# Mutating an antibody against a DUF4286 domain-containing protein

The target was a DUF4286 domain-containing protein from Planctomycetota.

Target sequence: MGIDGLHLDPGDDRHRNTKCRIRRLMTYRYTVRAFFEHEGVADEWVRWLQEGHCREVLDGGARSAEILEIEDVENGFEVRYDFPDKAGFERYERTHAPSLREEGLARFPTERGITYERACGCVIHVEG

Starting antibody Fv, numbered sequentially along each chain: VH: QVQLVESGGGVVQPGRSLRLSCAASGFTFSSYNMHWVRQTPDRGLEWVAIISVVRDRQFYADSVKGRFTISRDNYKNTLYLQMNSLRAEDTAVYFCAREGFDKSSPGYFDYWGQGTLVTVSS VL: DIQMTQSPSTLSASVGDRVTITCRASQSISNYLAWYQQKPGKAPKLLIYKASTLHTGVPSRFSGSGSGTEFTLTISGLQPDDFVTYYCLQNFNGRTFGQGTKVEIK

Folding the sequences together gives this model.
């Protein structure tokens, strides 16, 4: 089965079309998890995010950035960046991410005892 | 400009306690990681402790862990080192040091106080 | 734990000389090395960070080089005030100083 395009009919949300996907307008979340062997390096990484790097991702098109400490994981952290849509994330990936990624890995290479995990995807539901 | 002034050093017997203070001025104290570093003629410079602005965390050298406590009072712009169960090998000049922030590198000690001497002897 | 070994421990030189001090790390530390100068009875003063970046206000006769495990501090044209002690510091994981190099007048 191939990938179908998204199509929204004005005024009729019951219509399902295999070519119509609405994901292009959904919040697109980019998530980075980092796990540290050294508590001091973890602190440096979180401070680095707070003092500039998160702002630079916002300047690249993210509308929010959140840092959390993962419960029950020693020295585990997650940063979440929400973009207005996937196209916004793709622009970020072309125009900002290469230099920001290079800067981050130069500062926090895995040789400092760091393991990174990255994920991205659409936020398909929010309840509030 | 940036100034750091240590106080509270002195002569104490082994097993006793002493509290050092570091008065800070000329910068926004609450925005900086602060350290204690000590020095002896024969062992040179040795990092002792950090108090981080991130999550109010403190880390210690193994040689002092469990005996020393670093703390800060951001209202008074003062850094502290509580030293308990002092040993002869803790004899040193103790410096407070400010960690400079550079986005492209780990922090370095850009300003130091002039030090306060702690002598632990019977 | 990362160990830092400086050489030489003591170096004799004359005003105007070019001298080199070496610091070796027990593992790669990228360029996360700083050099400090300390005059007797005074606190250390930052000269160089990131292996080769001169701190503000430091004279250009001081330079640093290296990456990985071997680093050098070079002083070109020693001045009278340079006959003091120098320390390297790694800040890759934790913070470890070298044992120091005393530069003495010949």
């Amino acid at each position: 089965m191939g990938i179908d395009g998204l199509h929204l009919d004005p005024g009729d949300d019951r219509h399902r079309n295999t070519k119509c996907r609405i994901r292009r307008l959904m919040t697109y979340r980019y998530t980075v998890r980092a796990f540290f062997e050294h508590e001091g390096v973890a602190d440096e990484w979180v401070r680095w995010l707070q003092e500039g790097h998160c702002r630079e991702v916002l300047d690249g098109g993210a509308r929010s950035a959140e840092i959390l400490e993962i419960e029950d994981v020693e020295n585990g952290f997650e940063v979440r960046y929400d973009f207005p849509d996937k196209a916004g994330f793709e622009r970020y990936e072309r125009t900002h991410a290469p230099s920001l990624r290079e800067e981050g890995l130069a500062r926090f290479p895995t040789e400092r005892g760091i393991t990174y995990e990255r994920a991205c995807g659409c936020v398909i539901h929010v309840e509030g | 400009q940036v100034q750091l002034v240590e106080s509270g050093g002195g002569v104490v017997q082994p097993g006793r306690s002493l509290r050092l203070s570091c008065a800070a001025s000329g910068f926004t104290f609450s925005s900086y990681n602060m350290h204690w570093v000590r020095q002896t003629p024969d062992r040179g410079l040795e990092w002792v402790a950090i108090i981080s602005v991130v999550r109010d965390r403190q880390f210690y050298a193994d040689s002092v862990k469990g005996r020393f406590t670093i703390s800060r009072d951001n209202y008074k712009n003062t850094l502290y080192l509580q030293m308990n169960s002092l040993r002869a090998e803790d004899t040193a000049v103790y410096f407070c040091a400010r960690e400079g922030f550079d986005k492209s590198s780990p922090g370095y000690f850009d300003y130091w106080g002039q030090g306060t001497l702690v002598t632990v002897s019977s | 734990d990362i160990q830092m070994t400086q050489s030489p421990s003591t170096l004799s030189a004359s005003v105007g000389d070019r001298v080199t001090i070496t610091c070796r790390a027990s593992q790669s530390i990228s360029n996360y090395l700083a050099w400090y100068q300390q005059k007797p009875g005074k606190a250390p003063k930052l000269l160089i960070y990131k292996a080769s970046t001169l701190h503000t206000g430091v004279p250009s006769r001081f330079s640093g080089s290296g990456s990985g495990t071997e680093f050098t501090l070079t002083i070109s044209g020693l001045q009278p005030d340079d006959f003091v002690t120098y320390y390297c510091l790694q800040n890759f994981n934790g913070r470890t100083f070298g044992q120091g190099t005393k530069v003495e007048i010949k």

Nothing was tested at the bench: all structures and effects on binding are a model's predictions.

## Heavy-chain Y32→R and N33→K, light-chain F92→V

In the starting design, heavy-chain Y32 grazed the target's R47, and N33 hydrogen-bonded to it. Light-chain F92 lay against the target's E111 and R112, its backbone bonding to R112.

Predicted binding was greatly reduced, and no reliable pose emerged. Two new positive charges near R47 may have been repelled, and valine would cover less surface than phenylalanine, but these effects could not be separated.

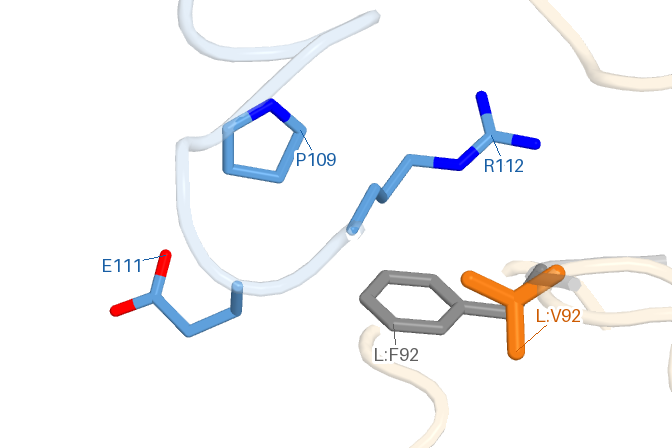
Light-chain F92→V overlaid on the earlier pose near P109, E111 and R112, with the old side chain gray, the new one orange and target residues blue. Throughout, dashed lines are the polar contacts of just the one model drawn; the description keeps to bonds found in a majority of the models.

## Heavy-chain S105→T

S105, in CDR-H3, used its backbone to hydrogen-bond to the target's R107. The threonine design ranked about level with the start, which remained the current lead.

That bond survived, and heavy-chain K103 added its own backbone bond to R107. A main-chain contact probably depends little on an extra methyl group.

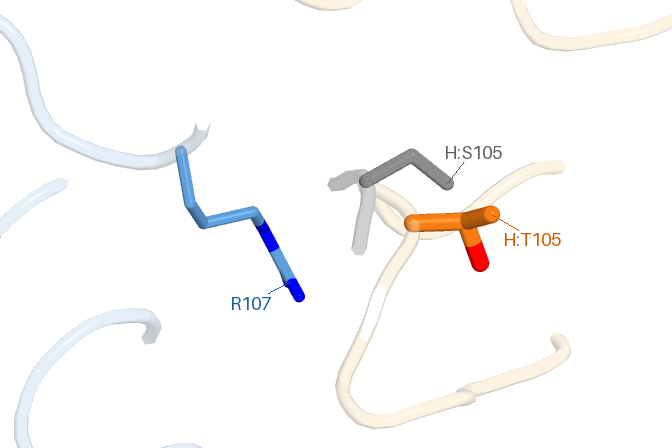
Heavy-chain S105→T beside the target's R107.

## Light-chain N93→D

N93, in CDR-L3, rested against the target's H38. With aspartate there, the design ranked far lower and could not be placed with confidence.

The two side chains are nearly the same shape, so charge was the likely problem, perhaps because the target's E111 lay nearby.

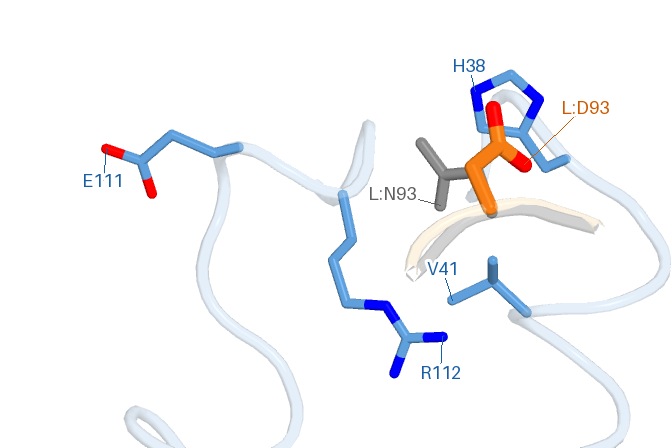
Light-chain N93→D superimposed on the earlier pose, with the target's H38, V41, E111 and R112.

## Heavy-chain N33→V

This mutation replaced the CDR-H1 asparagine that hydrogen-bonded to the target's R47. Predicted binding was reduced.

Valine still touched R47 but could not accept a hydrogen bond. Heavy-chain S31 and V53 also lost their hold on R47, while V54 shifted from the target's D43 toward Q50. The asparagine seemed to organize this patch in a way that nonpolar contact could not.

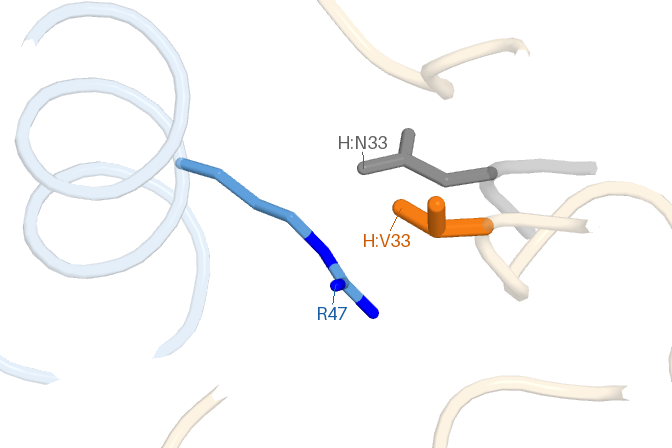
Heavy-chain N33→V next to the target's R47.

## Heavy-chain V54→F

V54, in CDR-H2, nestled against D43, V46 and R47 on a target helix. Phenylalanine ranked far lower, leaving no dependable pose.

Valine probably filled the available space already, and a rigid ring could have pushed the loop off the helix.

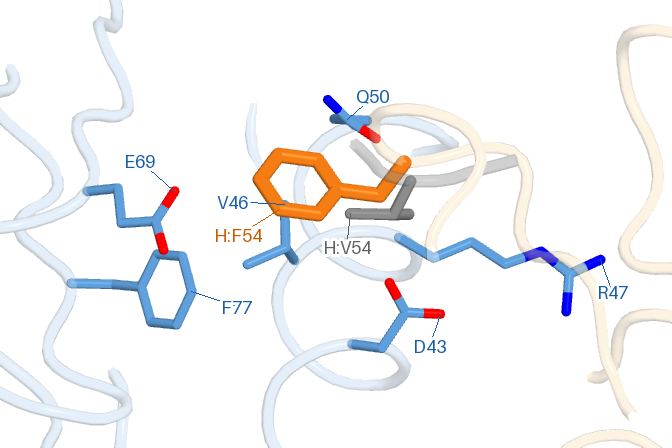
Heavy-chain V54→F among the target's D43, V46, R47, Q50, E69 and F77.

## Light-chain Y32→F, N93→V and G94→Y

Y32, in CDR-L1, leaned on the target's R107 and R112 and hydrogen-bonded to the backbone of A106 and R107. N93 touched the target's H38, while G94 made no lasting contact.

Predicted binding was greatly improved, and this design became the current lead. F32 gave up the hydrogen bonds but stayed against both arginines, suggesting that the ring mattered more than the hydroxyl. V93 kept the contact with H38, and Y94 joined it there. Extra coverage of H38 may have helped, though no mutation was tested alone.

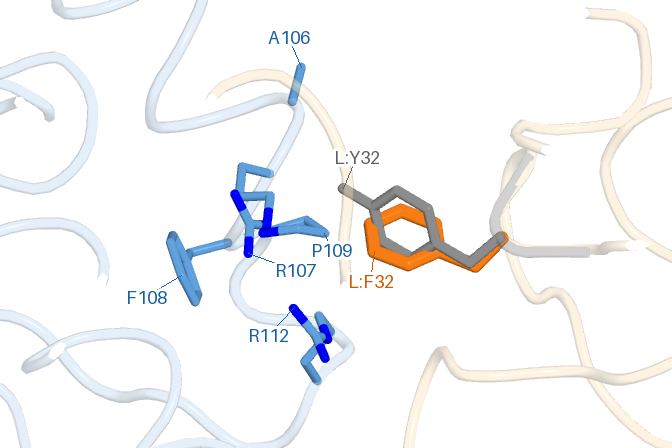
Light-chain Y32→F with the target's A106, R107, F108, P109 and R112.

## Heavy-chain S52→Y and V54→Y, light-chain V93→W

Heavy-chain S52 hydrogen-bonded to the target's D43, and V54 sat against D43, V46 and R47. Light-chain V93 touched the target's H38.

The design fell far below the current lead, with no trustworthy pose. Every mutation put a large ring in place of a small side chain, so crowding was plausible. That agreed with V54→F, without showing which position was responsible here.

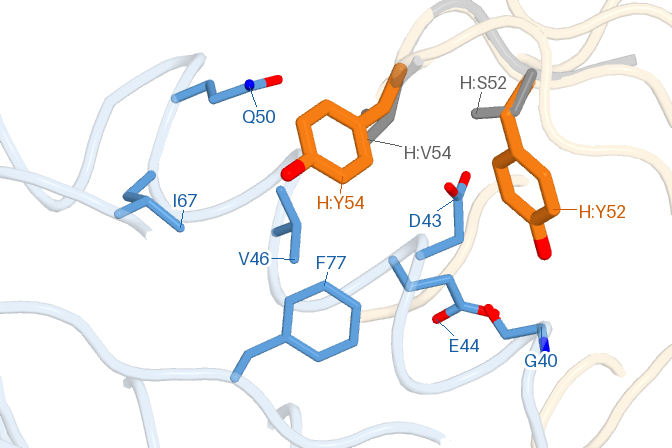
Heavy-chain V54→Y and S52→Y laid onto the earlier pose, with the target's G40, D43, E44, V46, Q50, I67 and F77.

## Heavy-chain S105→Q

S105 still made its backbone hydrogen bond to the target's R107. Glutamine left predicted binding essentially unchanged and was not kept.

The bond persisted, and neighboring heavy-chain P106 picked up a contact with the target's E44. As with threonine, the side chain appeared to matter little.

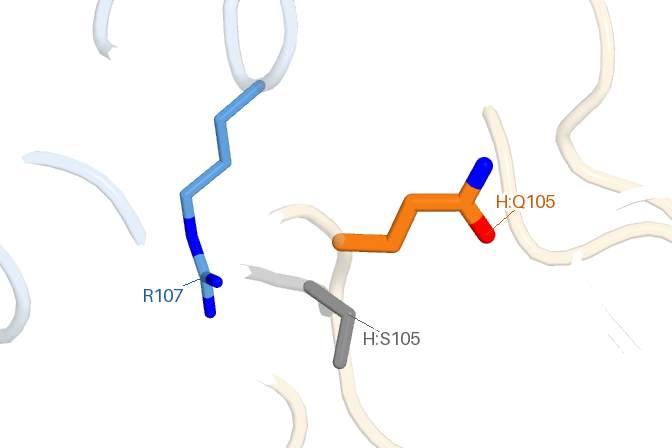
Heavy-chain S105→Q alongside the target's R107.

## Heavy-chain F59→W, light-chain F92→W and Y94→H

Heavy-chain F59 covered the target's E39, G40 and D43. Light-chain F92 covered P109, E111 and R112, with a backbone bond to R112, and Y94 lay against H38.

The result ranked about even with the current lead, which stayed in place. Both tryptophans reproduced the phenylalanines' contacts, whereas H94 only brushed H38. In the heavy chain, K103 gained contact with the target's G52 and P106 lost R107. Larger rings apparently fit at 59 and 92, although gains and losses may have canceled.

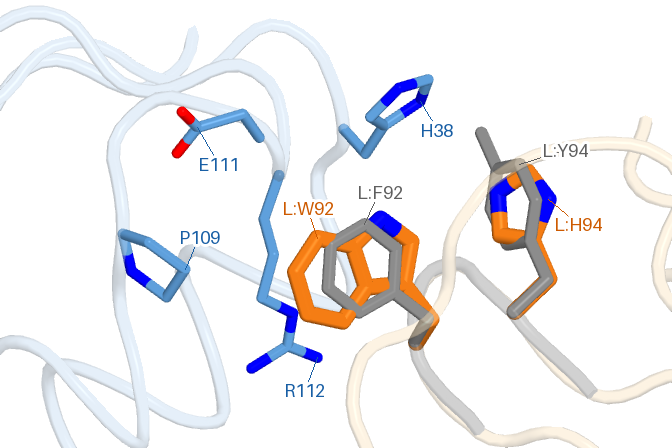
Light-chain F92→W and Y94→H with the target's H38, P109, E111 and R112.

## Heavy-chain E99→D

E99, at the start of CDR-H3, made only glancing contact with the target's R47. Shortening it to aspartate had no clear effect on predicted binding, and the mutation was dropped.

D99 made no persistent contact with the target, suggesting that the original touch contributed little despite the opposite charges.

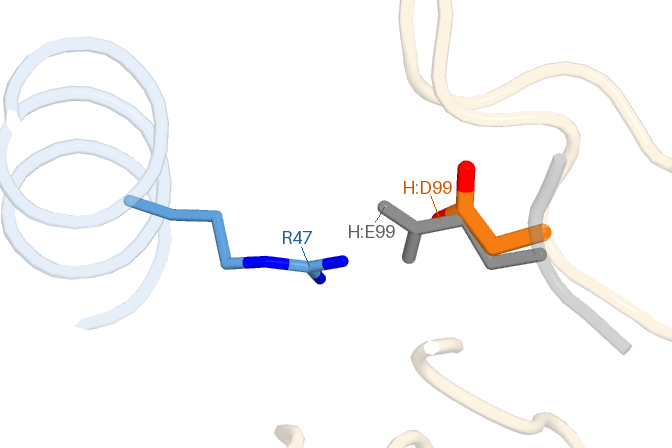
Heavy-chain E99→D near the target's R47.

## Heavy-chain S52→T and P106→R, light-chain V93→F

Heavy-chain S52 bonded to the target's D43, P106 rested on R107, and light-chain V93 met H38. Changing all three sharply reduced predicted binding, and the complex had no well-defined pose.

Arginine at 106 removed a loop-stiffening proline and brought positive charge toward the target's arginines. Added bulk at heavy-chain 52 or light-chain 93 could also have been responsible.

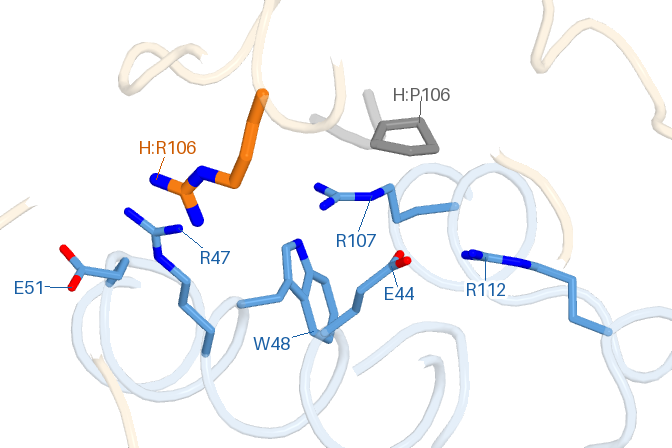
Heavy-chain P106→R placed on the earlier pose, among the target's E44, R47, W48, E51, R107 and R112.

## Heavy-chain S31→K, K103→Y and S105→T

S31 bonded through its backbone to the target's R47, and K103 and S105 did likewise to R107. K103 also formed a salt bridge with the target's E56.

This design ranked higher and took over as the current lead. Y103 lost the salt bridge but settled against the target's W48, G52 and H53, hydrogen-bonding to W48 and to the backbone of H53 while keeping its bond to R107. K31 preserved the bond to R47, T105 only skimmed R107, and heavy-chain R55 left the target's F77.

Tyrosine, offering both a ring and a hydroxyl to an aromatic patch, was the likeliest contributor. S105→T had made little difference earlier, but K103→Y was never isolated.

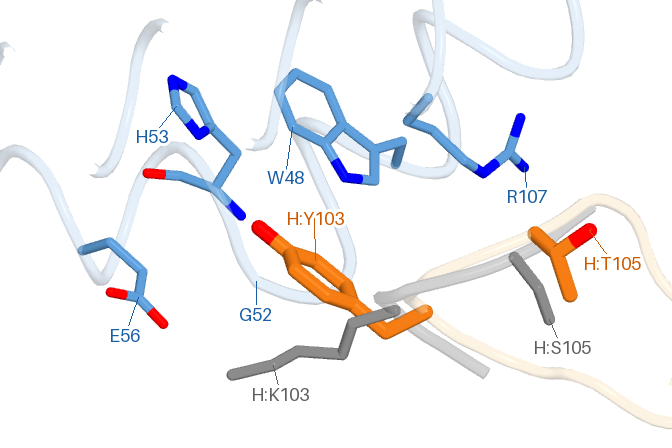
Heavy-chain K103→Y and S105→T with the target's W48, G52, H53, E56 and R107.

## Heavy-chain G100→K

G100, in CDR-H3, had no regular contact with the target. Lysine improved predicted binding, making this design the current lead.

K100 did not engage the target either, but heavy-chain Y103 gained a hydrogen bond to the target's H53 and another from its own backbone to W48. Replacing a flexible glycine may have steadied the loop, though the contacts did not establish a mechanism.

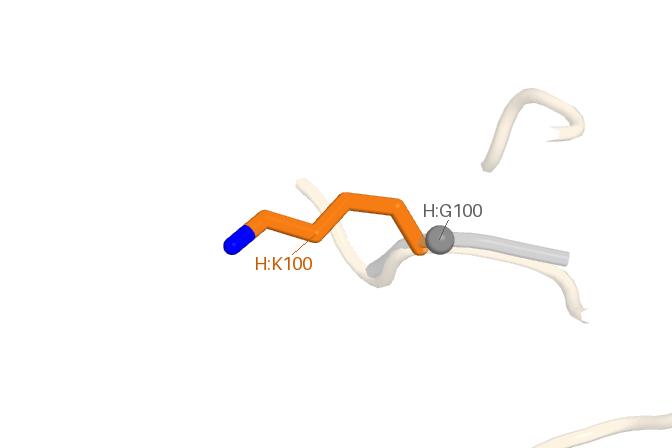
Heavy-chain G100→K, with no target residue close enough to be drawn.

## Heavy-chain S52→R

S52 still supplied a short-range hydrogen bond to the target's D43. With arginine in its place, the design ranked far lower.

R52 did form a salt bridge with D43. However, heavy-chain V54 lost the target's V46, and F59 lost E39 and G40. The long side chain seemingly bought its charge pair at the expense of its neighbors' fit.

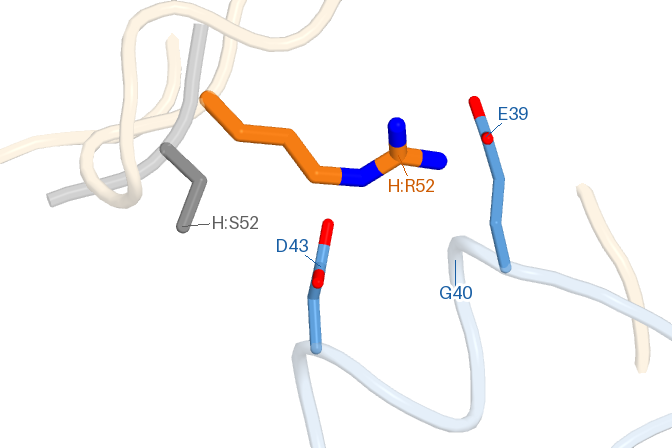
Heavy-chain S52→R facing the target's E39, G40 and D43.

## Heavy-chain V54→A, D102→N and S104→A

V54 contacted the target's D43, V46 and R47, while D102 and S104 lightly touched R107. Together, these mutations reduced predicted binding and were not carried forward.

A54 reached only R47. N102 gained a backbone bond to R107, and A104 stayed marginal. Heavy-chain R55 picked up the target's D43, V46 and F77, but Y103 lost its bond to the H53 backbone. Alanine may have underfilled the space that rings seemed to overfill, although the CDR-H3 changes could share the blame.

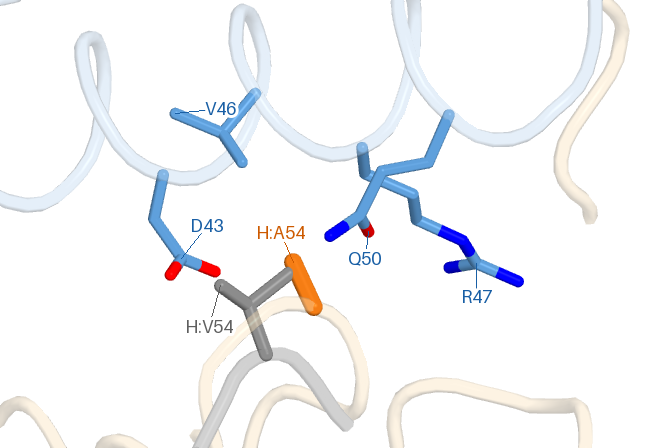
Heavy-chain V54→A with the target's D43, V46, R47 and Q50.

## What the predictions favor

The best design was the one completed by G100→K. It also carried heavy-chain S31→K, K103→Y and S105→T, and light-chain Y32→F, N93→V and G94→Y. It ranked far higher than the start, with a confidently predicted interface.

Final sequences: VH: QVQLVESGGGVVQPGRSLRLSCAASGFTFSKYNMHWVRQTPDRGLEWVAIISVVRDRQFYADSVKGRFTISRDNYKNTLYLQMNSLRAEDTAVYFCAREKFDYSTPGYFDYWGQGTLVTVSS VL: DIQMTQSPSTLSASVGDRVTITCRASQSISNFLAWYQQKPGKAPKLLIYKASTLHTGVPSRFSGSGSGTEFTLTISGLQPDDFVTYYCLQNFVYRTFGQGTKVEIK

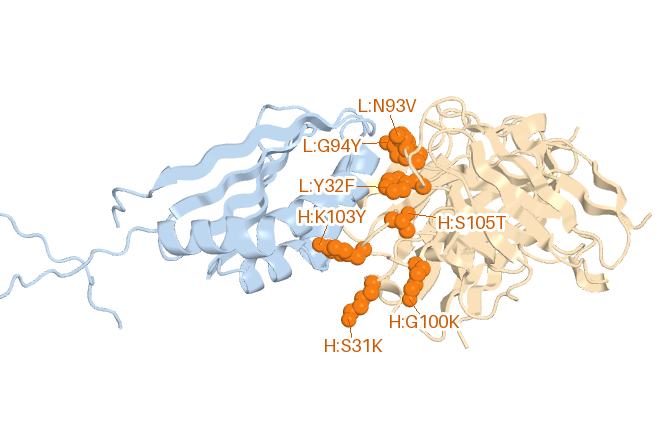
The final complex, with the target pale blue, the binder pale orange and side chains that differ from the start as orange spheres.

Along the target helix bearing D43 and R47, the predictions favored a close fit from the heavy chain: a hydrogen-bonding asparagine at 33, a small serine at 52, a medium-sized valine at 54 and a ring at 59. Heavy-chain R55 and R57 paired with the target's E69 and E39, though neither was varied.

Elsewhere, aromatic residues carried much of the modelled interface. Heavy-chain F101 met R47 and E51, and Y103 met W48, G52 and H53, apparently helped by lysine at 100. Light-chain F32 and F92 covered the stretch from R107 to R112. Light-chain V93 sat against H38, while Y94 ended up packing on G40 and bonding to its backbone.

The clearest things to avoid were arginine at heavy-chain 52, a ring at heavy-chain 54, valine at heavy-chain 33 and negative charge at light-chain 93. Rings at light-chain 93 and positive charges at heavy-chain 32, 33 or 106 were also suspect, though tested only in combination. Overall, the predictions favored snug packing that preserved the bonds to D43 and R47 over simply adding bulk or charge.